The target was the tRNA (N6-threonylcarbamoyladenosine(37)-N6)-methyltransferase TrmO from a Rhodospirillaceae bacterium.

Target sequence, possibly a single domain: MPQTASVTYIGKIITPYQNTDQCPGQARPENGTCQIVVNEEFAPAIQGLKIGGHIQVLYWFNQADRTALQRIPKWSKNNEMRGVFSIRSPMRPNPIALSTVEIFAIDENILTVTSMDCIDGTPLLDIKPYINQLEK

Starting minibinder sequence: DLEKELEELARESSSFTAILMKTTYRMLKRNSDQLPKAQLLKAYRAIALGLKNNYKKMTPRERRLAKKYANDVRKRFLGLPGSFDFDD

Modelled complex:
Amino acid sequence: MPQTASVTYIGKIITPYQNTDQCPGQARPENGTCQIVVNEEFAPAIQGLKIGGHIQVLYWFNQADRTALQRIPKWSKNNEMRGVFSIRSPMRPNPIALSTVEIFAIDENILTVTSMDCIDGTPLLDIKPYINQLEK
Amino acid sequence: DLEKELEELARESSSFTAILMKTTYRMLKRNSDQLPKAQLLKAYRAIALGLKNNYKKMTPRERRLAKKYANDVRKRFLGLPGSFDFDD
């Protein structure tokens, strides 16, 4: 029986970061902006997204160690080994990252959004609207 | 024509800066009168911060165009003074 499913990268993320040492560690407005480039064949799916809206972006750390199940977090003070599901390590069985970002501009197949914490060219997996009913 | 200069830059370079300026300038030209001024200002501040954070890594051409971009956007779309300098 199959134990896997396949996904298609639907685009990529453009950031100013060329390696992981340059990444800010979390998506935050004070880090500036980045772009999401949606591949042209998927660009019609952008219809309905609005400037000023918030989206959840799923992207793939394609260089991650996917065998990792436990790690010591880089900022740990006691060097305690922890399961990767209890920390925000990109080193995990499925290195899916999730960021909530604001849309600042839309031009054809390119979205300008809150900066994300990934290297330039990171594969895009999916975009979901953020449901704003919890924001007060 | 600043839009054409930005399109040429982005065609010749896939840099973060080139794409940021081209896409957002086109958005502003097409849509600025359909958006609230406060929303335009919020977007501009985020874009300008992105440019400022990367200014040291820009080529001389990118820096020149970033200055033109910021001044033009401020004057035409935001009603702000056009003089803006990232590093002078």
């Amino acid at each position: 029986m199959p134990q896997t499913a396949s996904v298609t990268y639907i685009g990529k993320i453009i950031t100013p970061y060329q390696n992981t040492d340059q990444c800010p560690g979390q998506a935050r407005p004070e880090n500036g902006t980045c772009q999401i480039v949606v591949n042209e064949e998927f660009a019609p799916a952008i219809q309905g997204l609005k400037i000023g809206g918030h989206i959840q972006v799923l992207y793939w750390f394609n260089q991650a160690d996917r065998t990792a199940l436990q790690r010591i977090p880089k900022w740990s003070k006691n060097n305690e080994m922890r399961g990767v599901f209890s920390i925000r390590s990109p080193m995990r069985p499925n290195p899916i990252a999730l960021s909530t970002v604001e849309i600042f501009a839309i031009d054809e197949n390119i979205l300008t959004v809150t900066s994300m914490d990934c290297i330039d060219g990171t594969p895009l997996l999916d975009i979901k609207p953020y449901i704003n009913q919890l924001e007060k | 024509d600043l839009e054409k200069e930005l399109e040429e830059l982005a065609r010749e370079s896939s840099s973060f800066t080139a794409i940021l300026m081209k896409t957002t300038y086109r958005m502003l030209k097409r849509n600025s009168d359909q958006l609230p001024k406060a929303q335009l200002l919020k977007a501009y501040r985020a874009i300008a911060l992105g440019l400022k954070n990367n200014y040291k890594k820009m080529t001389p051409r990118e820096r020149r165009l970033a200055k033109k971009y910021a001044n033009d956007v401020r004057k035409r779309f935001l009603g702000l003074p056009g003089s803006f300098d990232f590093d002078d």

All structures and binding effects described here were computed rather than measured.

The first step changed G to S at position 50, in the binder's third helix, and with this mutation in place the binder was predicted to outperform the starting design. Glycine had only grazed the target's G32 and T33. Serine hydrogen-bonded to T33, including its backbone, while the binder's T23 gained a hydrogen bond to target Q35. A small hydroxyl group apparently suited this close approach to the target's main chain, and the variant became the incumbent.

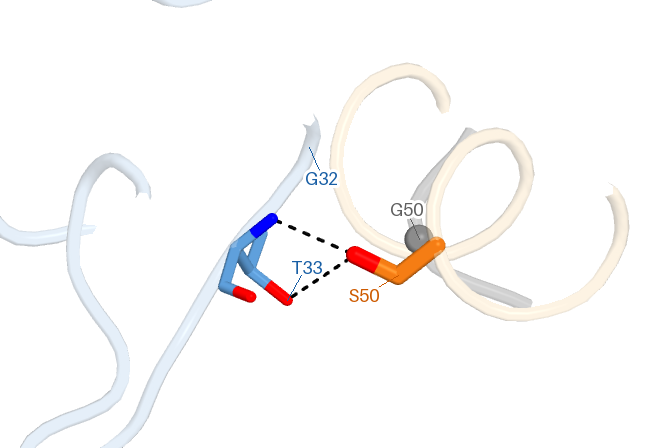
G to S at binder position 50 beside target G32 and T33, with the old side chain gray, the new one orange and target residues blue. Throughout, dashed lines are the polar contacts of just the one model drawn; the description keeps to bonds found in a majority of the models.

Changing R to Y at position 26, in the second helix, gave what was predicted to be a far poorer binder than the incumbent. Arginine had lain against the target's D107 and formed salt bridges with D107 and E108. Tyrosine scarcely reached D107, so the loss probably came from leaving this acidic patch without a partner.

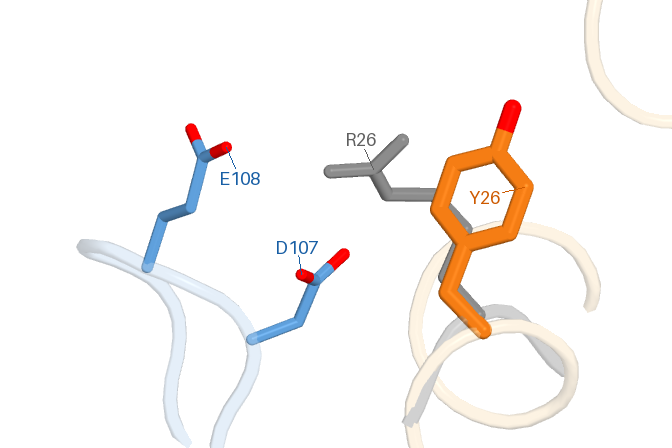
R to Y at binder position 26, with target D107 and E108.

The next step, R to H at position 26, brought no appreciable change in predicted binding. Histidine gave up the salt bridges but stayed against target D107 and hydrogen-bonded to it, and the binder's K42 gained contact with target F104. A close polar interaction with D107 thus seemed able to stand in for the charge pairing. The incumbent kept its arginine.

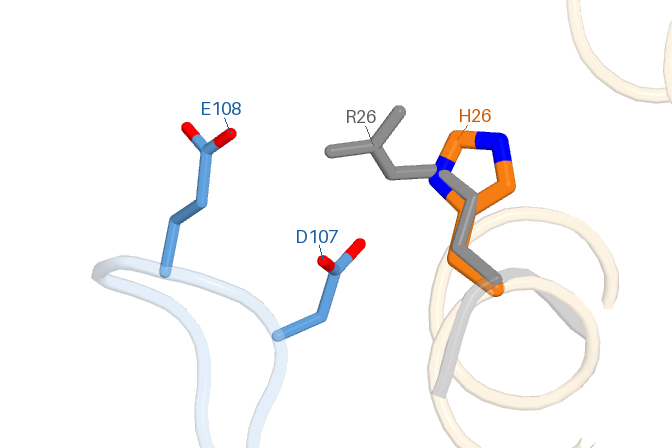
R to H at binder position 26, with target D107 and E108.

With R to I at position 26 and M to V at position 27, the binder was predicted to underperform the incumbent. Isoleucine made no lasting contact with the target. Methionine had rested on target I51 and A105, whereas the shorter valine touched A105 and D107, and the binder's T23 lost touch with D107. Either the abandoned acidic patch or the lost hydrophobic contact with I51 could have been responsible.

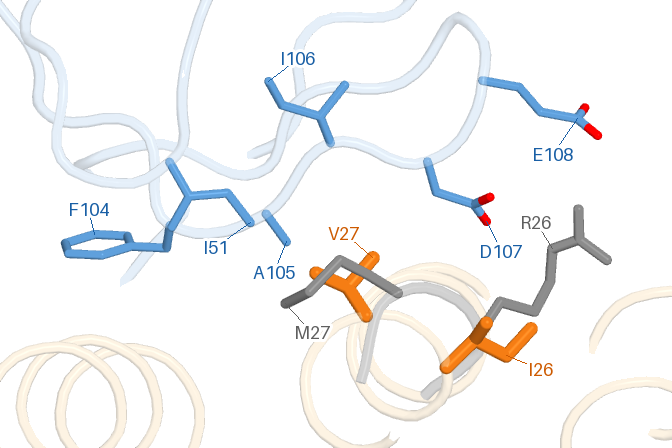
R to I at binder position 26 and M to V at 27, with target I51, A105, D107 and E108.

Pairing L to I at position 20 with T to N at position 23, both in the second helix, made for a much poorer binder in the prediction. Isoleucine lay against target Q35 as leucine had. Asparagine preserved threonine's hydrogen bond to Q35 but not its packing against D107 and I110, and the binder's R26 also stopped packing against D107. That loosening may have mattered, although the two mutations could not be judged separately.

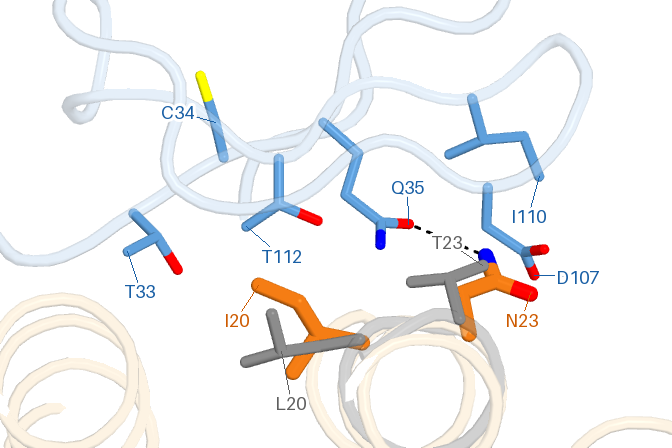
L to I at binder position 20 and T to N at 23, with target Q35, D107 and I110.

For L to H at position 20, the computed result was a large regression. Histidine replaced leucine's packing against target Q35 with a hydrogen bond. The binder's F16 and S50 picked up contacts, but its T23 lost both the bond to Q35 and contact with D107, and its K42 no longer packed against target E102. The new hydrogen bond appeared to be a poor exchange for a well-fitted nonpolar side chain.

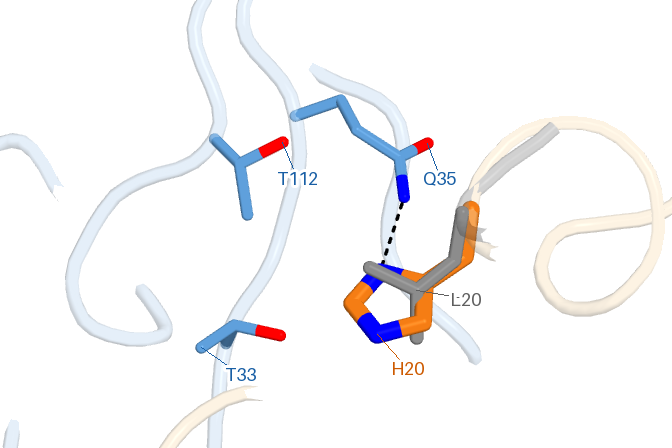
L to H at binder position 20, with target T33, Q35 and T112.

Carrying A to L at position 43, in the third helix, the binder was predicted to match the incumbent. Alanine had touched target F104. Leucine reached A105 as well, and the binder's R30 gained a salt bridge with target E108. There seemed to be room for a larger aliphatic group but no reward for it, and alanine stayed.

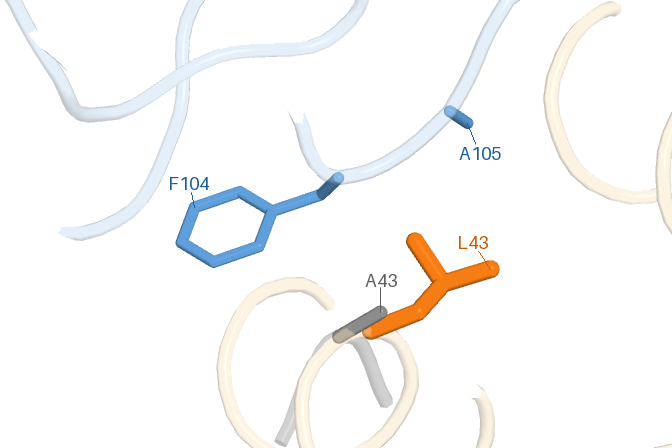
A to L at binder position 43, with target F104 and A105.

Combining R to W at position 26 with S to R at position 50 yielded what was likely a far poorer binder. The variant could not be placed reliably on the target, so its contacts offered no explanation. The mutations had removed both the partner of target D107 and E108 and the hydroxyl bonded to T33, and either bulky replacement might have been disruptive.

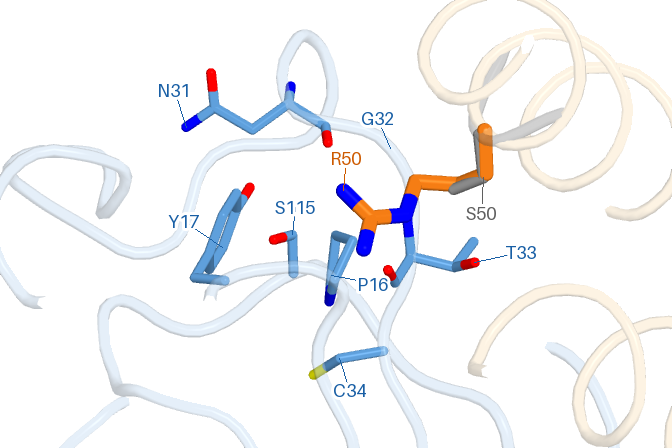
S to R at binder position 50, with the variant laid onto the earlier design's pose near target P16, G32 and T33.

The step that joined F to M at position 16 with Q to I at position 39 was a predicted regression. In the second helix, phenylalanine had covered target I14, T15, P16 and T33, and methionine fell short of T33. In the third, isoleucine still touched target I51 but could not reproduce glutamine's hydrogen bond to its backbone. The binder's S50 also traded its bond to the T33 backbone for packing against G32 and T33, and its N54 left target P16. The cost could not be assigned to one mutation.

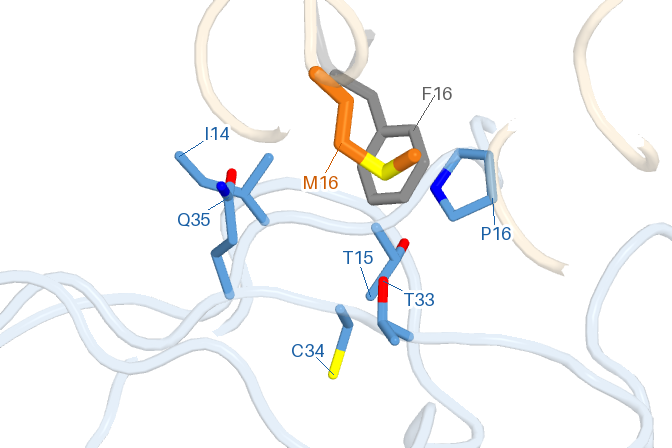
F to M at binder position 16, with target I14, T15, P16 and T33.

With M to F at position 27 and L to F at position 49, the binder was predicted to outperform the incumbent. F27 retained methionine's contacts with target I51 and A105 and added I106. In the third helix, F49 lay against target N31 and G32, where leucine had touched E30 and G32. The binder's T23 lost contact with target D107. The flat rings plausibly covered these surfaces better, though neither could be credited alone. Both were carried forward with S50 in the new incumbent.

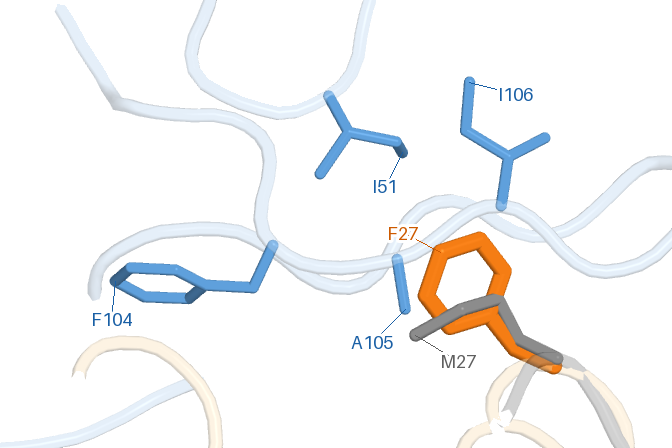
M to F at binder position 27, with target I51, F104, A105 and I106.

Changing T to S at position 23 left a binder likely on par with the incumbent. Threonine had by now been touching only target I110. Serine touched D107 as well, and the binder's F16 gained contact with target Q35. The threonine methyl group appeared dispensable, but its removal offered no advantage and was not kept.

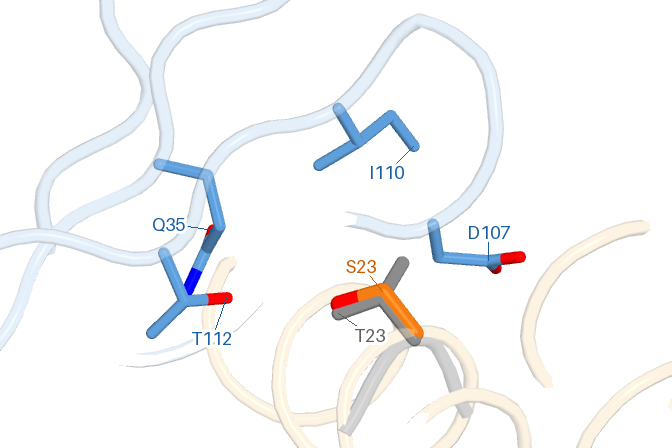
T to S at binder position 23, with target Q35, D107 and I110.

For F to W at position 27, the prediction was a regression from the incumbent. Tryptophan kept phenylalanine's contacts with target I51, A105 and I106 and added F104. The contacts did not account for the decline, though the larger ring may have fitted less comfortably.

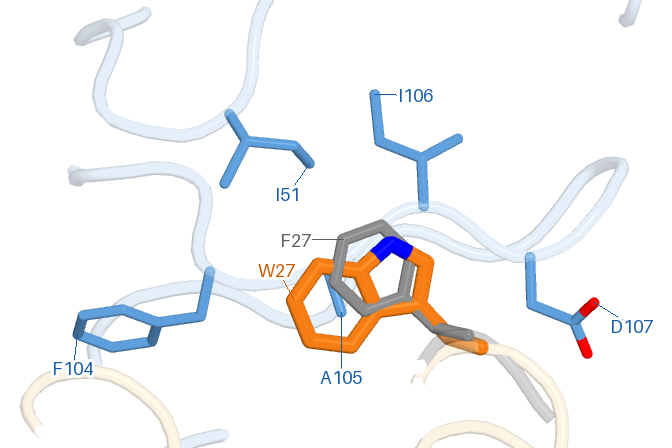
F to W at binder position 27, with target I51, F104, A105 and I106.

With I to V at position 19 and R to K at position 26, both in the second helix, the binder was expected to underperform. Valine, one carbon smaller, still met target I14 and Q35. Lysine kept the packing and salt bridge with D107 but lost the bridge to E108. Since histidine had managed without that bridge, its loss was an incomplete explanation, and thinner packing at position 19 may have contributed.

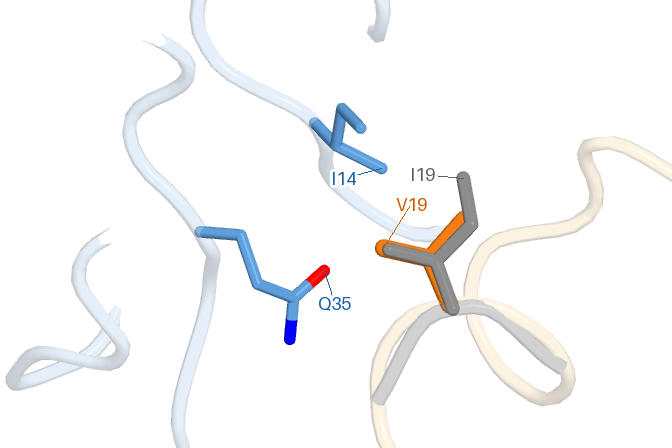
I to V at binder position 19, with target I14 and Q35.

Introducing L to A at position 20 together with A to V at position 43 gave a likely poorer binder. Alanine hardly reached target Q35, on which leucine had rested, while valine preserved the contact with F104. Among several shifts elsewhere, the binder's F27 lost target I106 and its Q39 lost the bond to the I51 backbone. The earlier tolerance of leucine at 43 cast suspicion on position 20, although valine's branching close to the helix backbone could also have hurt.

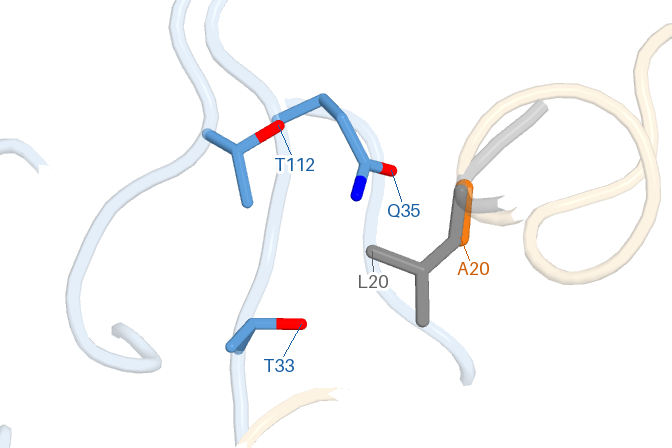
L to A at binder position 20, with target T33, Q35 and T112.

The combination of F to D at position 27 and S to M at position 50 was computed to be a regression. Aspartate touched target A105 and hydrogen-bonded to the I106 backbone, but left the hydrophobic I51. Methionine spread over target P16, G32 and T33 without serine's hydrogen bonds. The binder's R30 gained a salt bridge with target D107, while its F16 lost T33. Each mutation reversed the chemistry of its site, and either could have been costly.

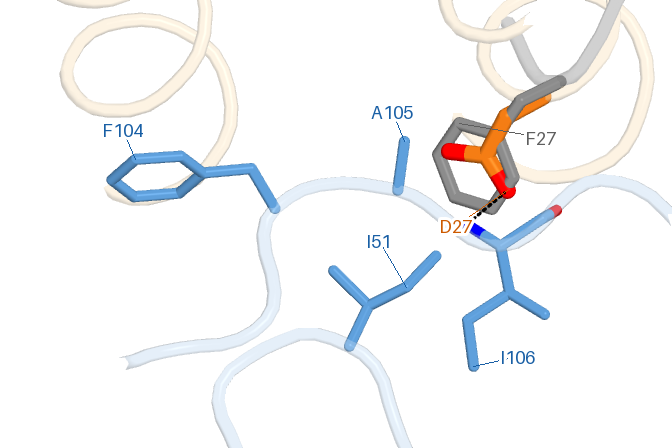
F to D at binder position 27, with target I51, F104, A105 and I106.

With V in place of F at position 16, the binder was predicted to fall behind the incumbent. Valine held on to target I14 and T15 but could not reach P16 or T33, and the binder's T23 regained contact with target D107. Nonpolar character alone was apparently insufficient without the breadth of the ring.

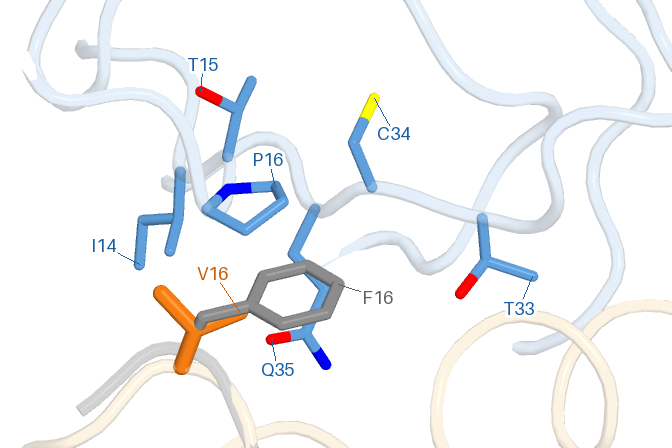
F to V at binder position 16, with target I14, T15, P16 and T33.

Changing S to Q at position 50 produced a likely poorer binder. Glutamine lay against target G32 and T33 and kept the bond to the T33 backbone, but lost serine's other bond to that residue. The binder's F16 shifted from target T33 to C34, and its I19 lost target I14. The longer side chain may have crowded its neighbors.

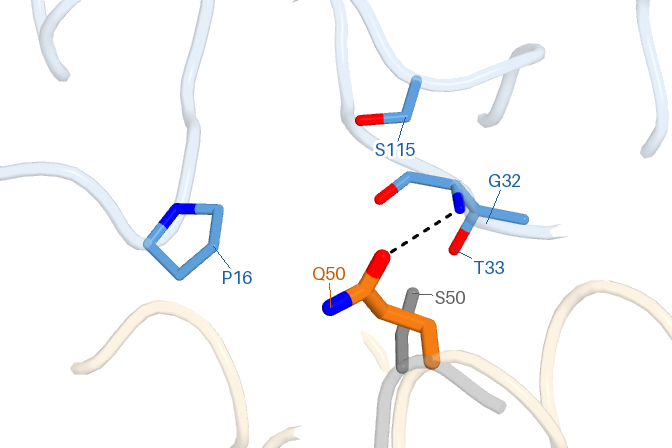
S to Q at binder position 50, with target P16, G32 and T33.

For F to N at position 16, the predicted result was a large regression. Asparagine touched target I14 and hydrogen-bonded to the T15 backbone, but gave up the ring's packing against T15, P16 and T33. It fared worse than valine, suggesting that a polar bond could not replace nonpolar coverage here.

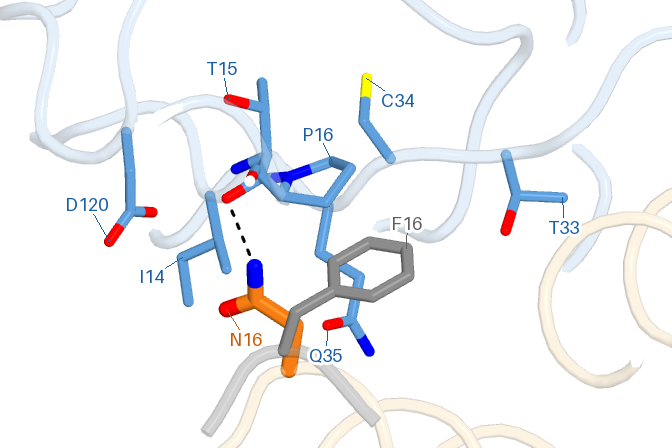
F to N at binder position 16, with target I14, T15, P16 and T33.

The best design overall carried G to S at position 50, M to F at position 27 and L to F at position 49. It had a confidently modelled interface and was predicted to bind far better than the starting design.

Final sequence: DLEKELEELARESSSFTAILMKTTYRFLKRNSDQLPKAQLLKAYRAIAFSLKNNYKKMTPRERRLAKKYANDVRKRFLGLPGSFDFDD

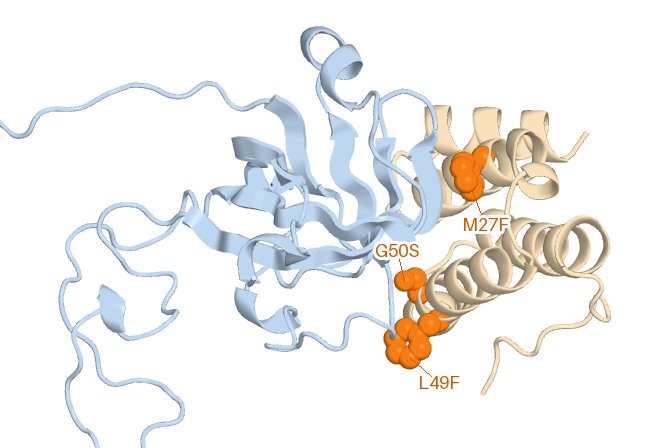
The final complex, with the target pale blue, the binder pale orange and the side chains that differ from the start as orange spheres.

The predictions favored a binder that laid nonpolar side chains of the right size across the target's strands and adjoining loops. Position 16 called for a broad ring spanning target I14, T15, P16 and T33, and position 20 for leucine against Q35. Phenylalanines at 27, over target I51, A105 and I106, and at 49, over N31 and G32, were favored as a pair. Among the polar sites, position 50 did best with a small hydroxyl bonded to target T33, and position 26 with arginine or histidine engaging D107. Position 23 accepted threonine or serine, and position 43 alanine or leucine. Binder I19, T24, L35, Q39, K42 and A46 completed the interface but were never varied alone.

The predictions disfavored smaller side chains at 16, histidine at 20, tyrosine at 26, tryptophan at 27 and long side chains at 50. At 16 and 20 in particular, giving up nonpolar packing for a new hydrogen bond came at a large predicted cost.